# Fitting a minibinder to a LAGLIDADG homing endonuclease

A tyrosine sits among valines on the β-strands of this binding site, its aromatic ring tipped with a polar hydroxyl. It belongs to our target, a homing endonuclease LAGLIDADG domain-containing protein. Every structure and binding outcome here is computed, not measured.

Target: MEKWKGVIISESLKEPSIINKFHVYKVKVSKNEHDIDKYGNKGRWHLYWVYATKKQIEDLKRCIKQKWYVHFWQKNKIIAVFYGKSFEFLTDKKQTWKSVLKYGISIGIKEEQLDFPIE

Starting binder, 84 residues: GISPLSRASIRRLLSFIEDPEHAPYVNAAKAAFDGEEVTLDLREEGIDEETSRLIARLFNVSREAAARGLTFDEGLERLRRQLQ

Predicted complex (target, then binder):
């Protein structure tokens, strides 16, 4: 299993059944009404931690909703996936973040939300 | 909706749900349906990939039932009807 790890929020997907294509290793469902998304919307989220191939990650570009993103990691590499666009960068080399930060801000994501934690 | 489950996948999911050995996962999905916070780390349980996918699918069925205003059991019945 050549593996990137990532976290997919089911509510970010155009079709929730897309999660069925991934090897899920952790599930979390938050309490009603307590989650705030990157745009300040209240909701309840279904979070799935997955192992994924790079092809599966690239395929998500057409499956994620507008103004959402998800991210995946492998060692110090990160891939952030937006609708129609993805960025690969290094968690420990801040100059590699320039494009993803500029893009995320351009579509209305607050810079403080563009931090891409590795687990 | 782009990737519907095959009939074989639906049968596997229903068999999983109906097996008493899997009651803890069904109970967790029902607790989530009822508004409780639920966390399952499947690596700590030693669960294989196929079982992990069935558990994730079960939570997705729970989510769909809630989104449609169905009871949990009505959500399961909706799934059974897809085999007809």
């Amino acid at each position: 299993m050549e593996k990137w790890k990532g976290v997919i929020i089911s509510e970010s997907l155009k079709e929730p059944s897309i999660i069925n294509k991934f090897h899920v290793y952790k599930v979390k469902v938050s309490k009603n009404e307590h989650d705030i998304d990157k745009y300040g919307n209240k909701g309840r989220w279904h979070l799935y931690w997955v192992y994924a191939t790079k092809k599966q990650i690239e395929d998500l570009k057409r499956c994620i909703k507008q103004k959402w993103y998800v991210h995946f990691w492998q060692k110090n590499k990160i891939i952030a996936v937006f609708y129609g666009k993805s960025f690969e960068f290094l968690t420990d080399k801040k100059q590699t973040w320039k494009s993803v930060l500029k893009y995320g801000i351009s579509i209305g994501i607050k810079e403080e939300q563009l931090d891409f934690p590795i687990e | 909706g782009i990737s519907p489950l095959s009939r074989a996948s639906i049968r596997r999911l229903l068999s999983f749900i109906e097996d008493p050995e899997h009651a803890p996962y069904v109970n967790a999905a029902k607790a989530a349906f009822d508004g409780e916070e639920v966390t399952l780390d499947l690596r700590e349980e030693g669960i294989d990939e196929e079982t992990s996918r069935l558990i994730a699918r079960l939570f997705n069925v729970s989510r769909e039932a809630a989104a449609r205003g169905l009871t949990f059991d009505e959500g399961l019945e909706r799934l059974r009807r897809q085999l007809q």

That tyrosine is the target's Tyr48, and the binder's third helix lies across it. Alongside, the binder's first strand pairs with the target strand running from Tyr25 to Val29. Each trial mutates the best design so far and is compared with it.

## 1. What does R43Y/S52M do?

Prediction: The variant comes out behind.

In the loop after the binder's strand, Arg43 rests on target Tyr25, near the similarly charged Lys5. Tyrosine keeps the Tyr25 contact and hydrogen-bonds to target Tyr51. In helix 3, Ser52 only grazes the target, while methionine reaches Tyr25. These apparent gains don't explain the setback.

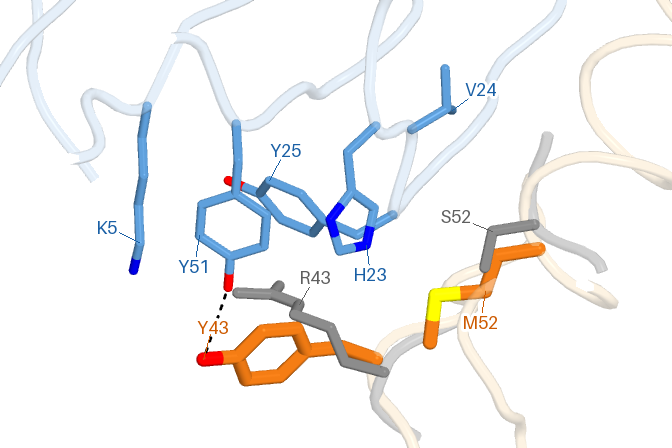
R43Y/S52M, with old side chains in gray, new ones in orange, and target Lys5, His23, Val24, Tyr25 and Tyr51 in blue. Only one of the repeated predictions is pictured each time, with dashes for its possible hydrogen bonds; the text goes by what most predictions agree on, which may be fewer bonds.

## 2. How does R53M/F59R fare?

Prediction: Computed affinity decreases sharply.

Phe59, on the binder's third helix, lies against target Val27, Val29 and Tyr48. Arginine retains only Val29, while position 53 skims the target both before and after. Placing a charge on a hydrophobic patch is the likelier problem, though the mutations aren't separated.

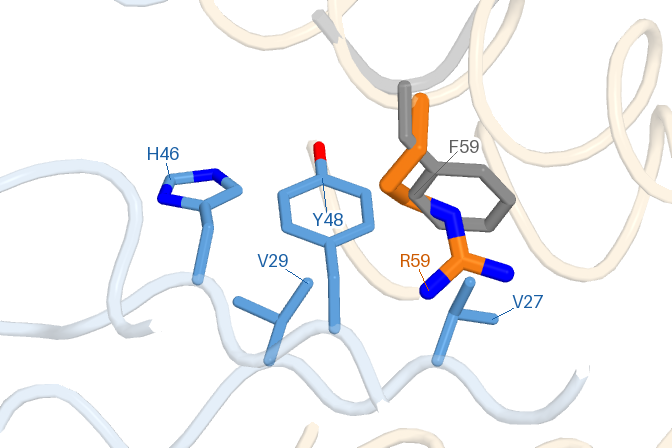
F59R beside target Val27, Val29, His46 and Tyr48.

## 3. What happens with R43I/E49H?

Prediction: This is a poorer predicted binder.

Isoleucine at loop position 43 touches target Tyr25 and Tyr51. In helix 3, histidine keeps Glu49's contact with target His23 and adds a hydrogen bond. The binder gives up charged side chains at both sites, but the contacts offer no clear cause.

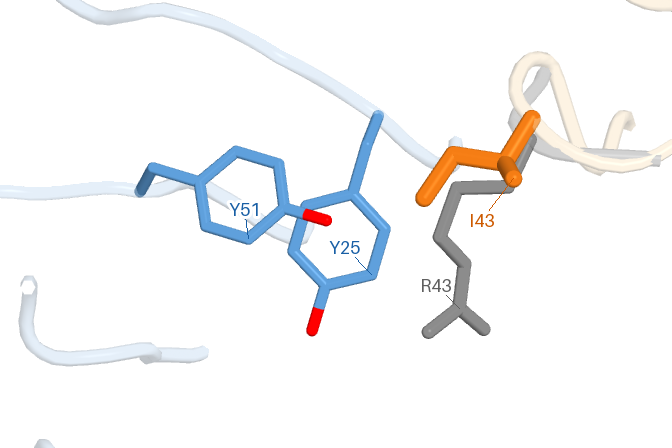
R43I with target Tyr25 and Tyr51.

## 4. What about P4G/D41Y?

Prediction: Modelled binding is improved, and both mutations carry forward.

Binder position 4 has no stable target contact as either proline or glycine. On the strand, Tyr41 leans on target Lys26 as aspartate did, and its ring may better cover the lysine's hydrocarbon stem. Binder Arg43 also gains a backbone hydrogen bond with target Tyr25, extending the strand pairing, and binder Asn60 bonds to the backbone of target Pro16. Neither mutation can take sole credit.

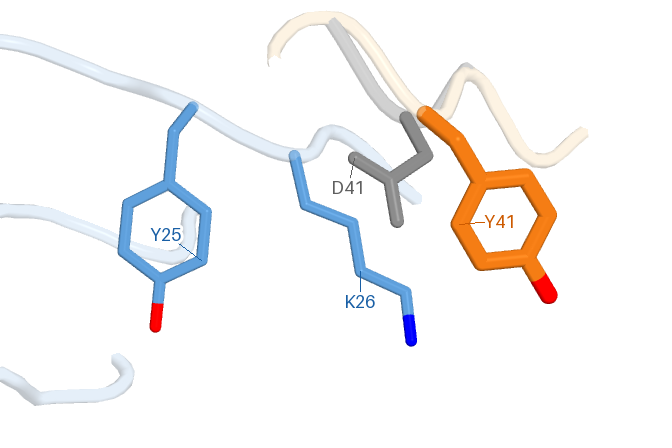
D41Y next to target Tyr25 and Lys26.

## 5. Where does D34Y/L40S lead?

Prediction: It falls far behind.

Asp34, in binder helix 2, had no lasting target contact, whereas Leu40 paired its backbone with target Val27. The variant can't be placed reliably on the target, so its contacts are unknown. Serine can make the same backbone bond, but perhaps leucine's bulk helps hold the strand in position.

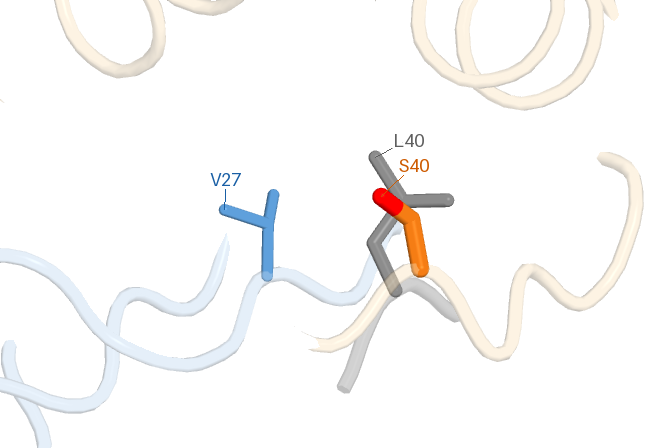
L40S with target Val27.

## 6. What does G35K change?

Prediction: Expected affinity decreases.

The binder's loop Gly35 just brushes target Arg44. Lysine makes fuller contact, but brings a positive charge to an already positive neighbor, and binder Asn60 loses its bond to target Pro16. Repulsion could be responsible, as could the loss of glycine's backbone flexibility.

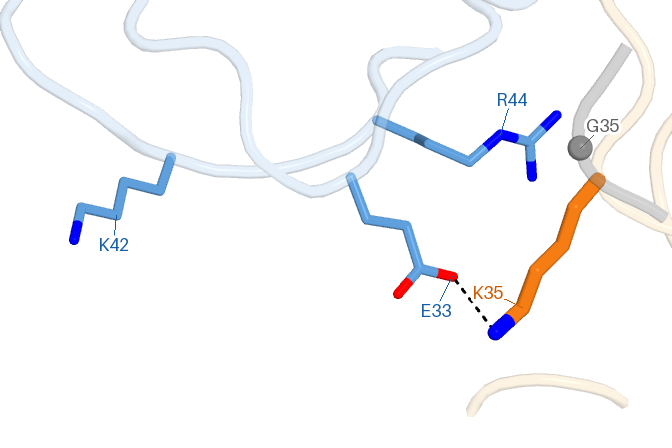
G35K near target Glu33, Lys42 and Arg44.

## 7. How does V38M/E49L compare?

Prediction: Modelled binding is greatly reduced.

Met38 preserves the binder strand's backbone bond with target Val29, and Leu49 still meets target His23. However, binder Arg53 loses a hydrogen bond to the backbone of target Phe22. Valine's preference for strands or glutamate's charge may matter, but this pair can't tell us which.

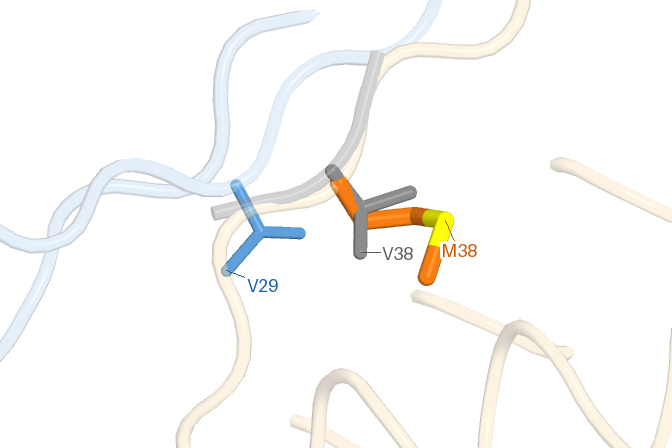
V38M opposite target Val29.

## 8. What is the effect of E37F?

Prediction: The result is a much poorer predicted binder.

Glu37, just before the binder's strand, forms a salt bridge with target Lys28. Phenylalanine instead lies along target Val29, Ser30 and Lys31. On this lysine-rich stretch, a complementary charge appears to be worth more than a broad nonpolar surface.

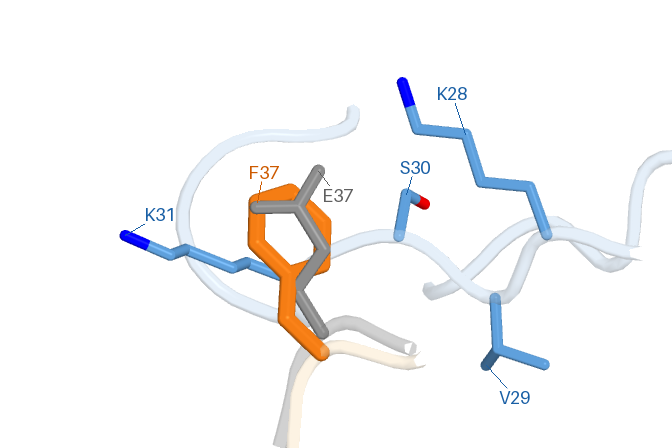
E37F alongside target Lys28, Val29, Ser30 and Lys31.

## 9. What does N60Q do?

Prediction: Computed affinity increases, so N60Q joins P4G/D41Y in the best design so far.

In binder helix 3, Asn60 hydrogen-bonds to target Tyr48 and the Pro16 backbone. Glutamine, one methylene longer, gives up those bonds and touches the area only lightly. Binder Arg63 meanwhile shifts its packing from target Glu11 to Ser10. The contacts don't readily explain the gain, a reminder that hydrogen bonds alone can't rank designs.

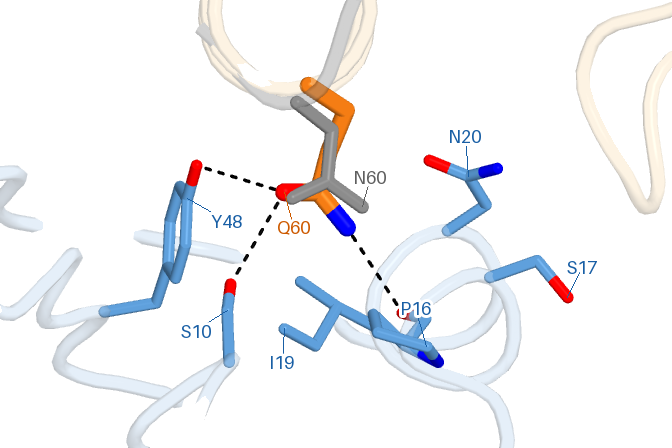
N60Q among target Ser10, Pro16, Ser17, Ile19, Asn20 and Tyr48.

## 10. How does F59Q fare?

Prediction: It comes out behind the best design so far.

Glutamine scarcely reaches target Val27, Val29 and Tyr48, which the binder's Phe59 ring covered. Binder Leu40 now rests on Val27, but Glu37 loses its packing against target Lys28. This single mutation suggests that the patch prefers a large nonpolar partner.

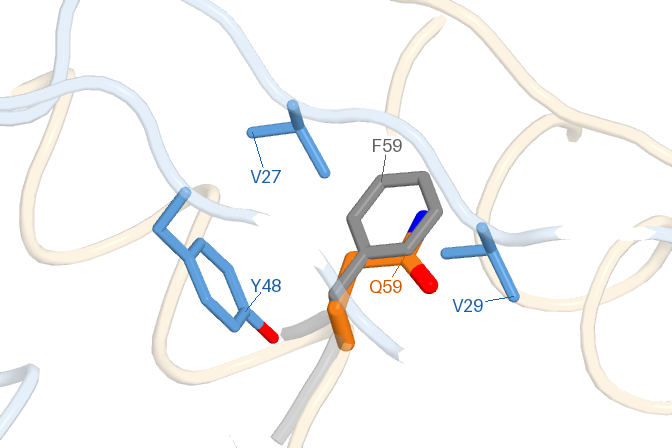
F59Q facing target Val27, Val29 and Tyr48.

## 11. What happens with R53F/F59Q?

Prediction: Expected affinity drops steeply.

Binder Arg53 hydrogen-bonds to the target backbone at Asn20 and Phe22. Phenylalanine can't donate such bonds and settles against target Phe22 and His23, while Gln59 again makes little contact. Since F59Q alone costs less, the arginine's bonds probably contribute.

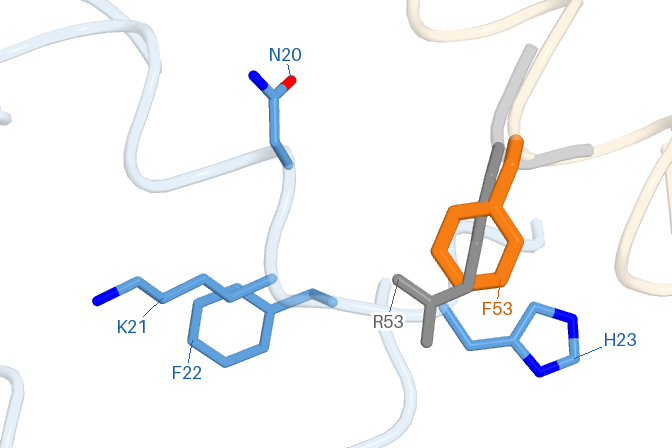
R53F by target Asn20, Lys21, Phe22 and His23.

## 12. What about R43A?

Prediction: Modelled binding is essentially unchanged, and the binder keeps Arg43.

Alanine retains the backbone bond and packing with target Tyr25. It loses the hydrogen bond to target Tyr51, but also removes a positive charge near target Lys5. These effects may cancel, or the backbone may do most of the work here.

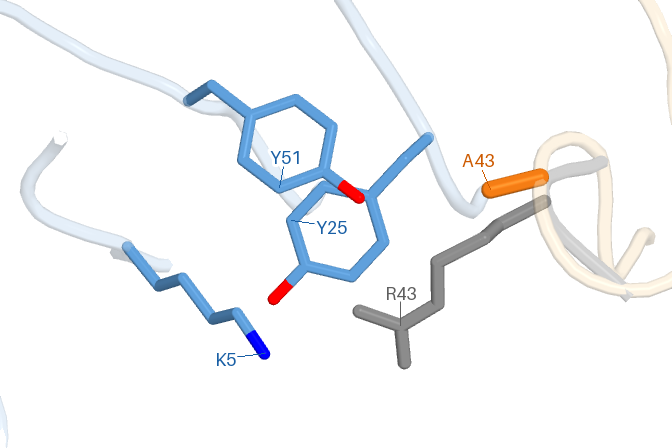
R43A with target Lys5, Tyr25 and Tyr51.

## 13. Where does F33H/F59Q lead?

Prediction: This pair lands far behind.

Phe33, in binder helix 2, has only a glancing contact with target Arg44, and histidine has none that persists. Gln59 again sits loosely, and binder Arg53 loses its bond to target Phe22. The drop exceeds that of F59Q alone, so Phe33 may support the binder's own fold.

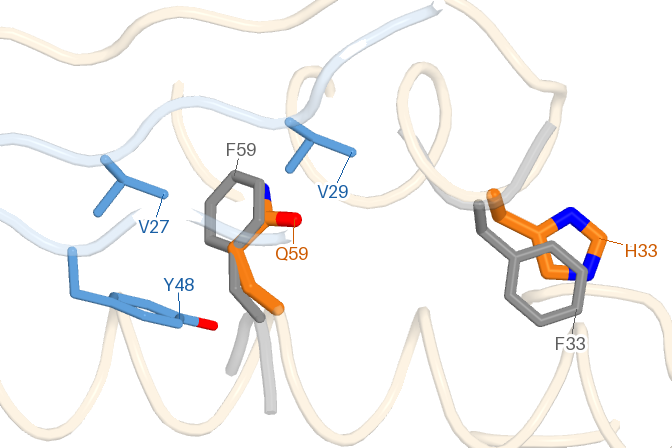
F33H/F59Q, shown with target Val27, Val29 and Tyr48.

## 14. How does Y41D/F59Q compare?

Prediction: Computed binding is reduced.

Restoring aspartate to the binder's strand loosens contact with target Lys26, and binder Arg43 loses its hydrogen bonds to target Tyr25 and Tyr51. Gln59 only skims the hydrophobic patch. Tyr41 may steady the strand's end, but the outcome resembles F59Q alone, leaving its contribution uncertain.

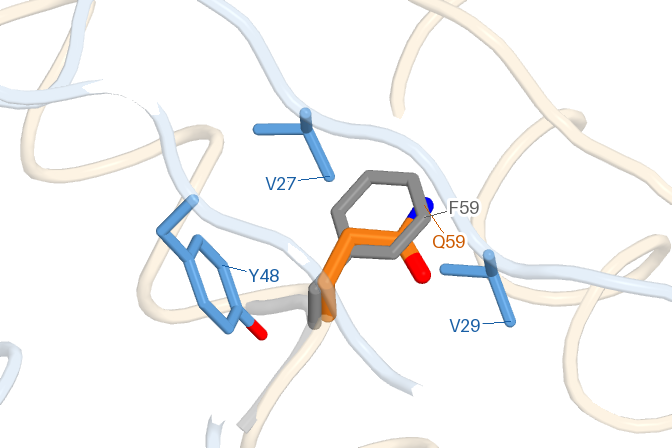
The F59Q mutation of this pair, near target Val27, Val29 and Tyr48.

## 15. What is the effect of R43Y/E49L?

Prediction: It makes a far poorer predicted binder.

Binder Tyr43 holds no consistent contact here, forfeiting arginine's bonds to target Tyr25 and Tyr51. Leu49 stays against target His23, but binder Arg53 loses its bond to target Phe22, as in trial 7. Glu49, a helical turn away, might orient Arg53, though E49L is never tested alone.

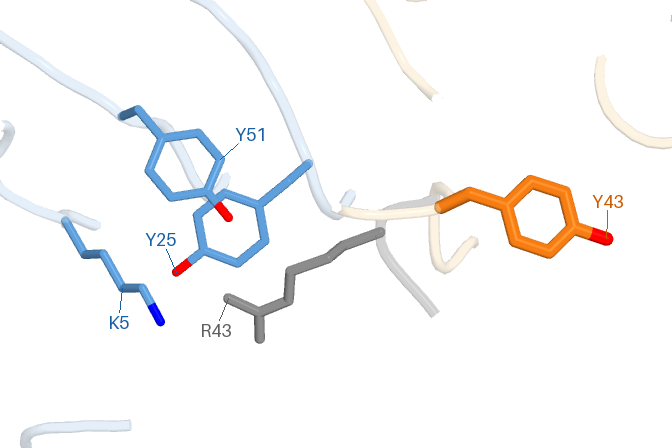
R43Y with target Lys5, Tyr25 and Tyr51.

## 16. What does G35Q/A56W change?

Prediction: Modelled affinity decreases by a wide margin.

Ala56, in binder helix 3, nestles against target Val24 and Tyr48, while loop Gly35 grazes target Lys31, Asn32 and Arg44. No dependable binding arrangement emerges for the variant. Tryptophan may be too bulky for alanine's space, although replacing glycine also hurts in trial 6.

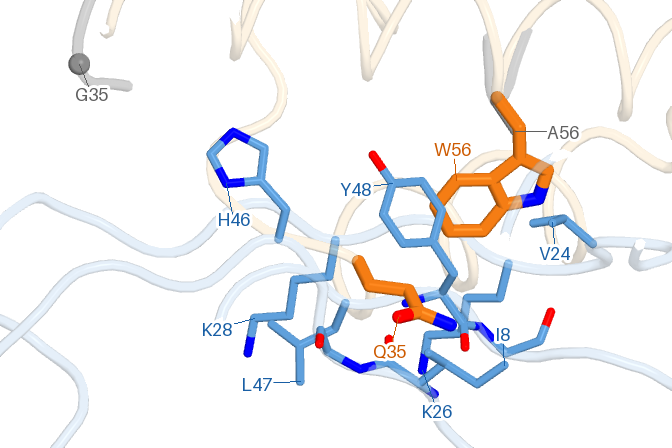
G35Q/A56W overlaid on the earlier design's pose, with target residues including Val24, His46 and Tyr48.

## What this target wants from a binder

The best design overall carries P4G/D41Y/N60Q. It comes out far ahead of the start in the prediction, with a confidently modelled interface.

Final binder: GISGLSRASIRRLLSFIEDPEHAPYVNAAKAAFDGEEVTLYLREEGIDEETSRLIARLFQVSREAAARGLTFDEGLERLRRQLQ

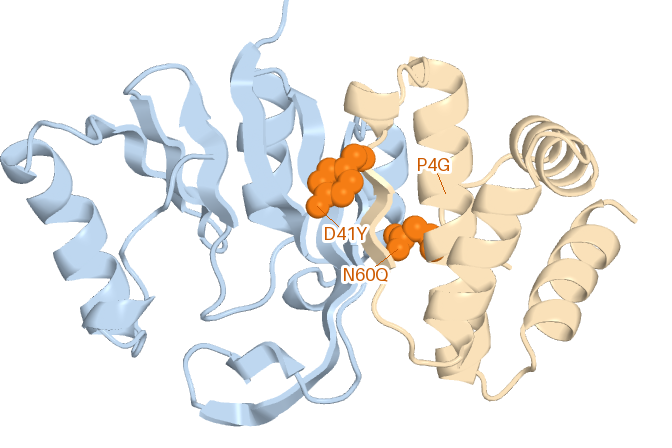
The final complex, with the target pale blue, the binder pale orange and the P4G/D41Y/N60Q changes as orange spheres.

The predictions favor backbone pairing between binder positions 38, 40, 42 and 43 and target Val29, Val27 and Tyr25. Position 43 tolerates alanine. Beside this strand, they favor a large hydrophobic side chain at binder position 59, covering target Val27, Val29 and Tyr48, and probably a small one at 56.

Around that center, the favored binder offers an acid at 37 for target Lys28 and a long hydrogen-bond donor at 53 for the target backbone. Its Arg63 forms a salt bridge with target Glu11, but is never varied. Glutamine is preferred to asparagine at 60, and Gly4 and Tyr41 help as a pair.

The predictions argue against polar side chains at binder position 59, phenylalanine in place of Glu37 or Arg53, and lysine at 35. The binder's Phe33, Val38, Leu40 and Glu49 also seem worth keeping, though that evidence comes only from paired mutations.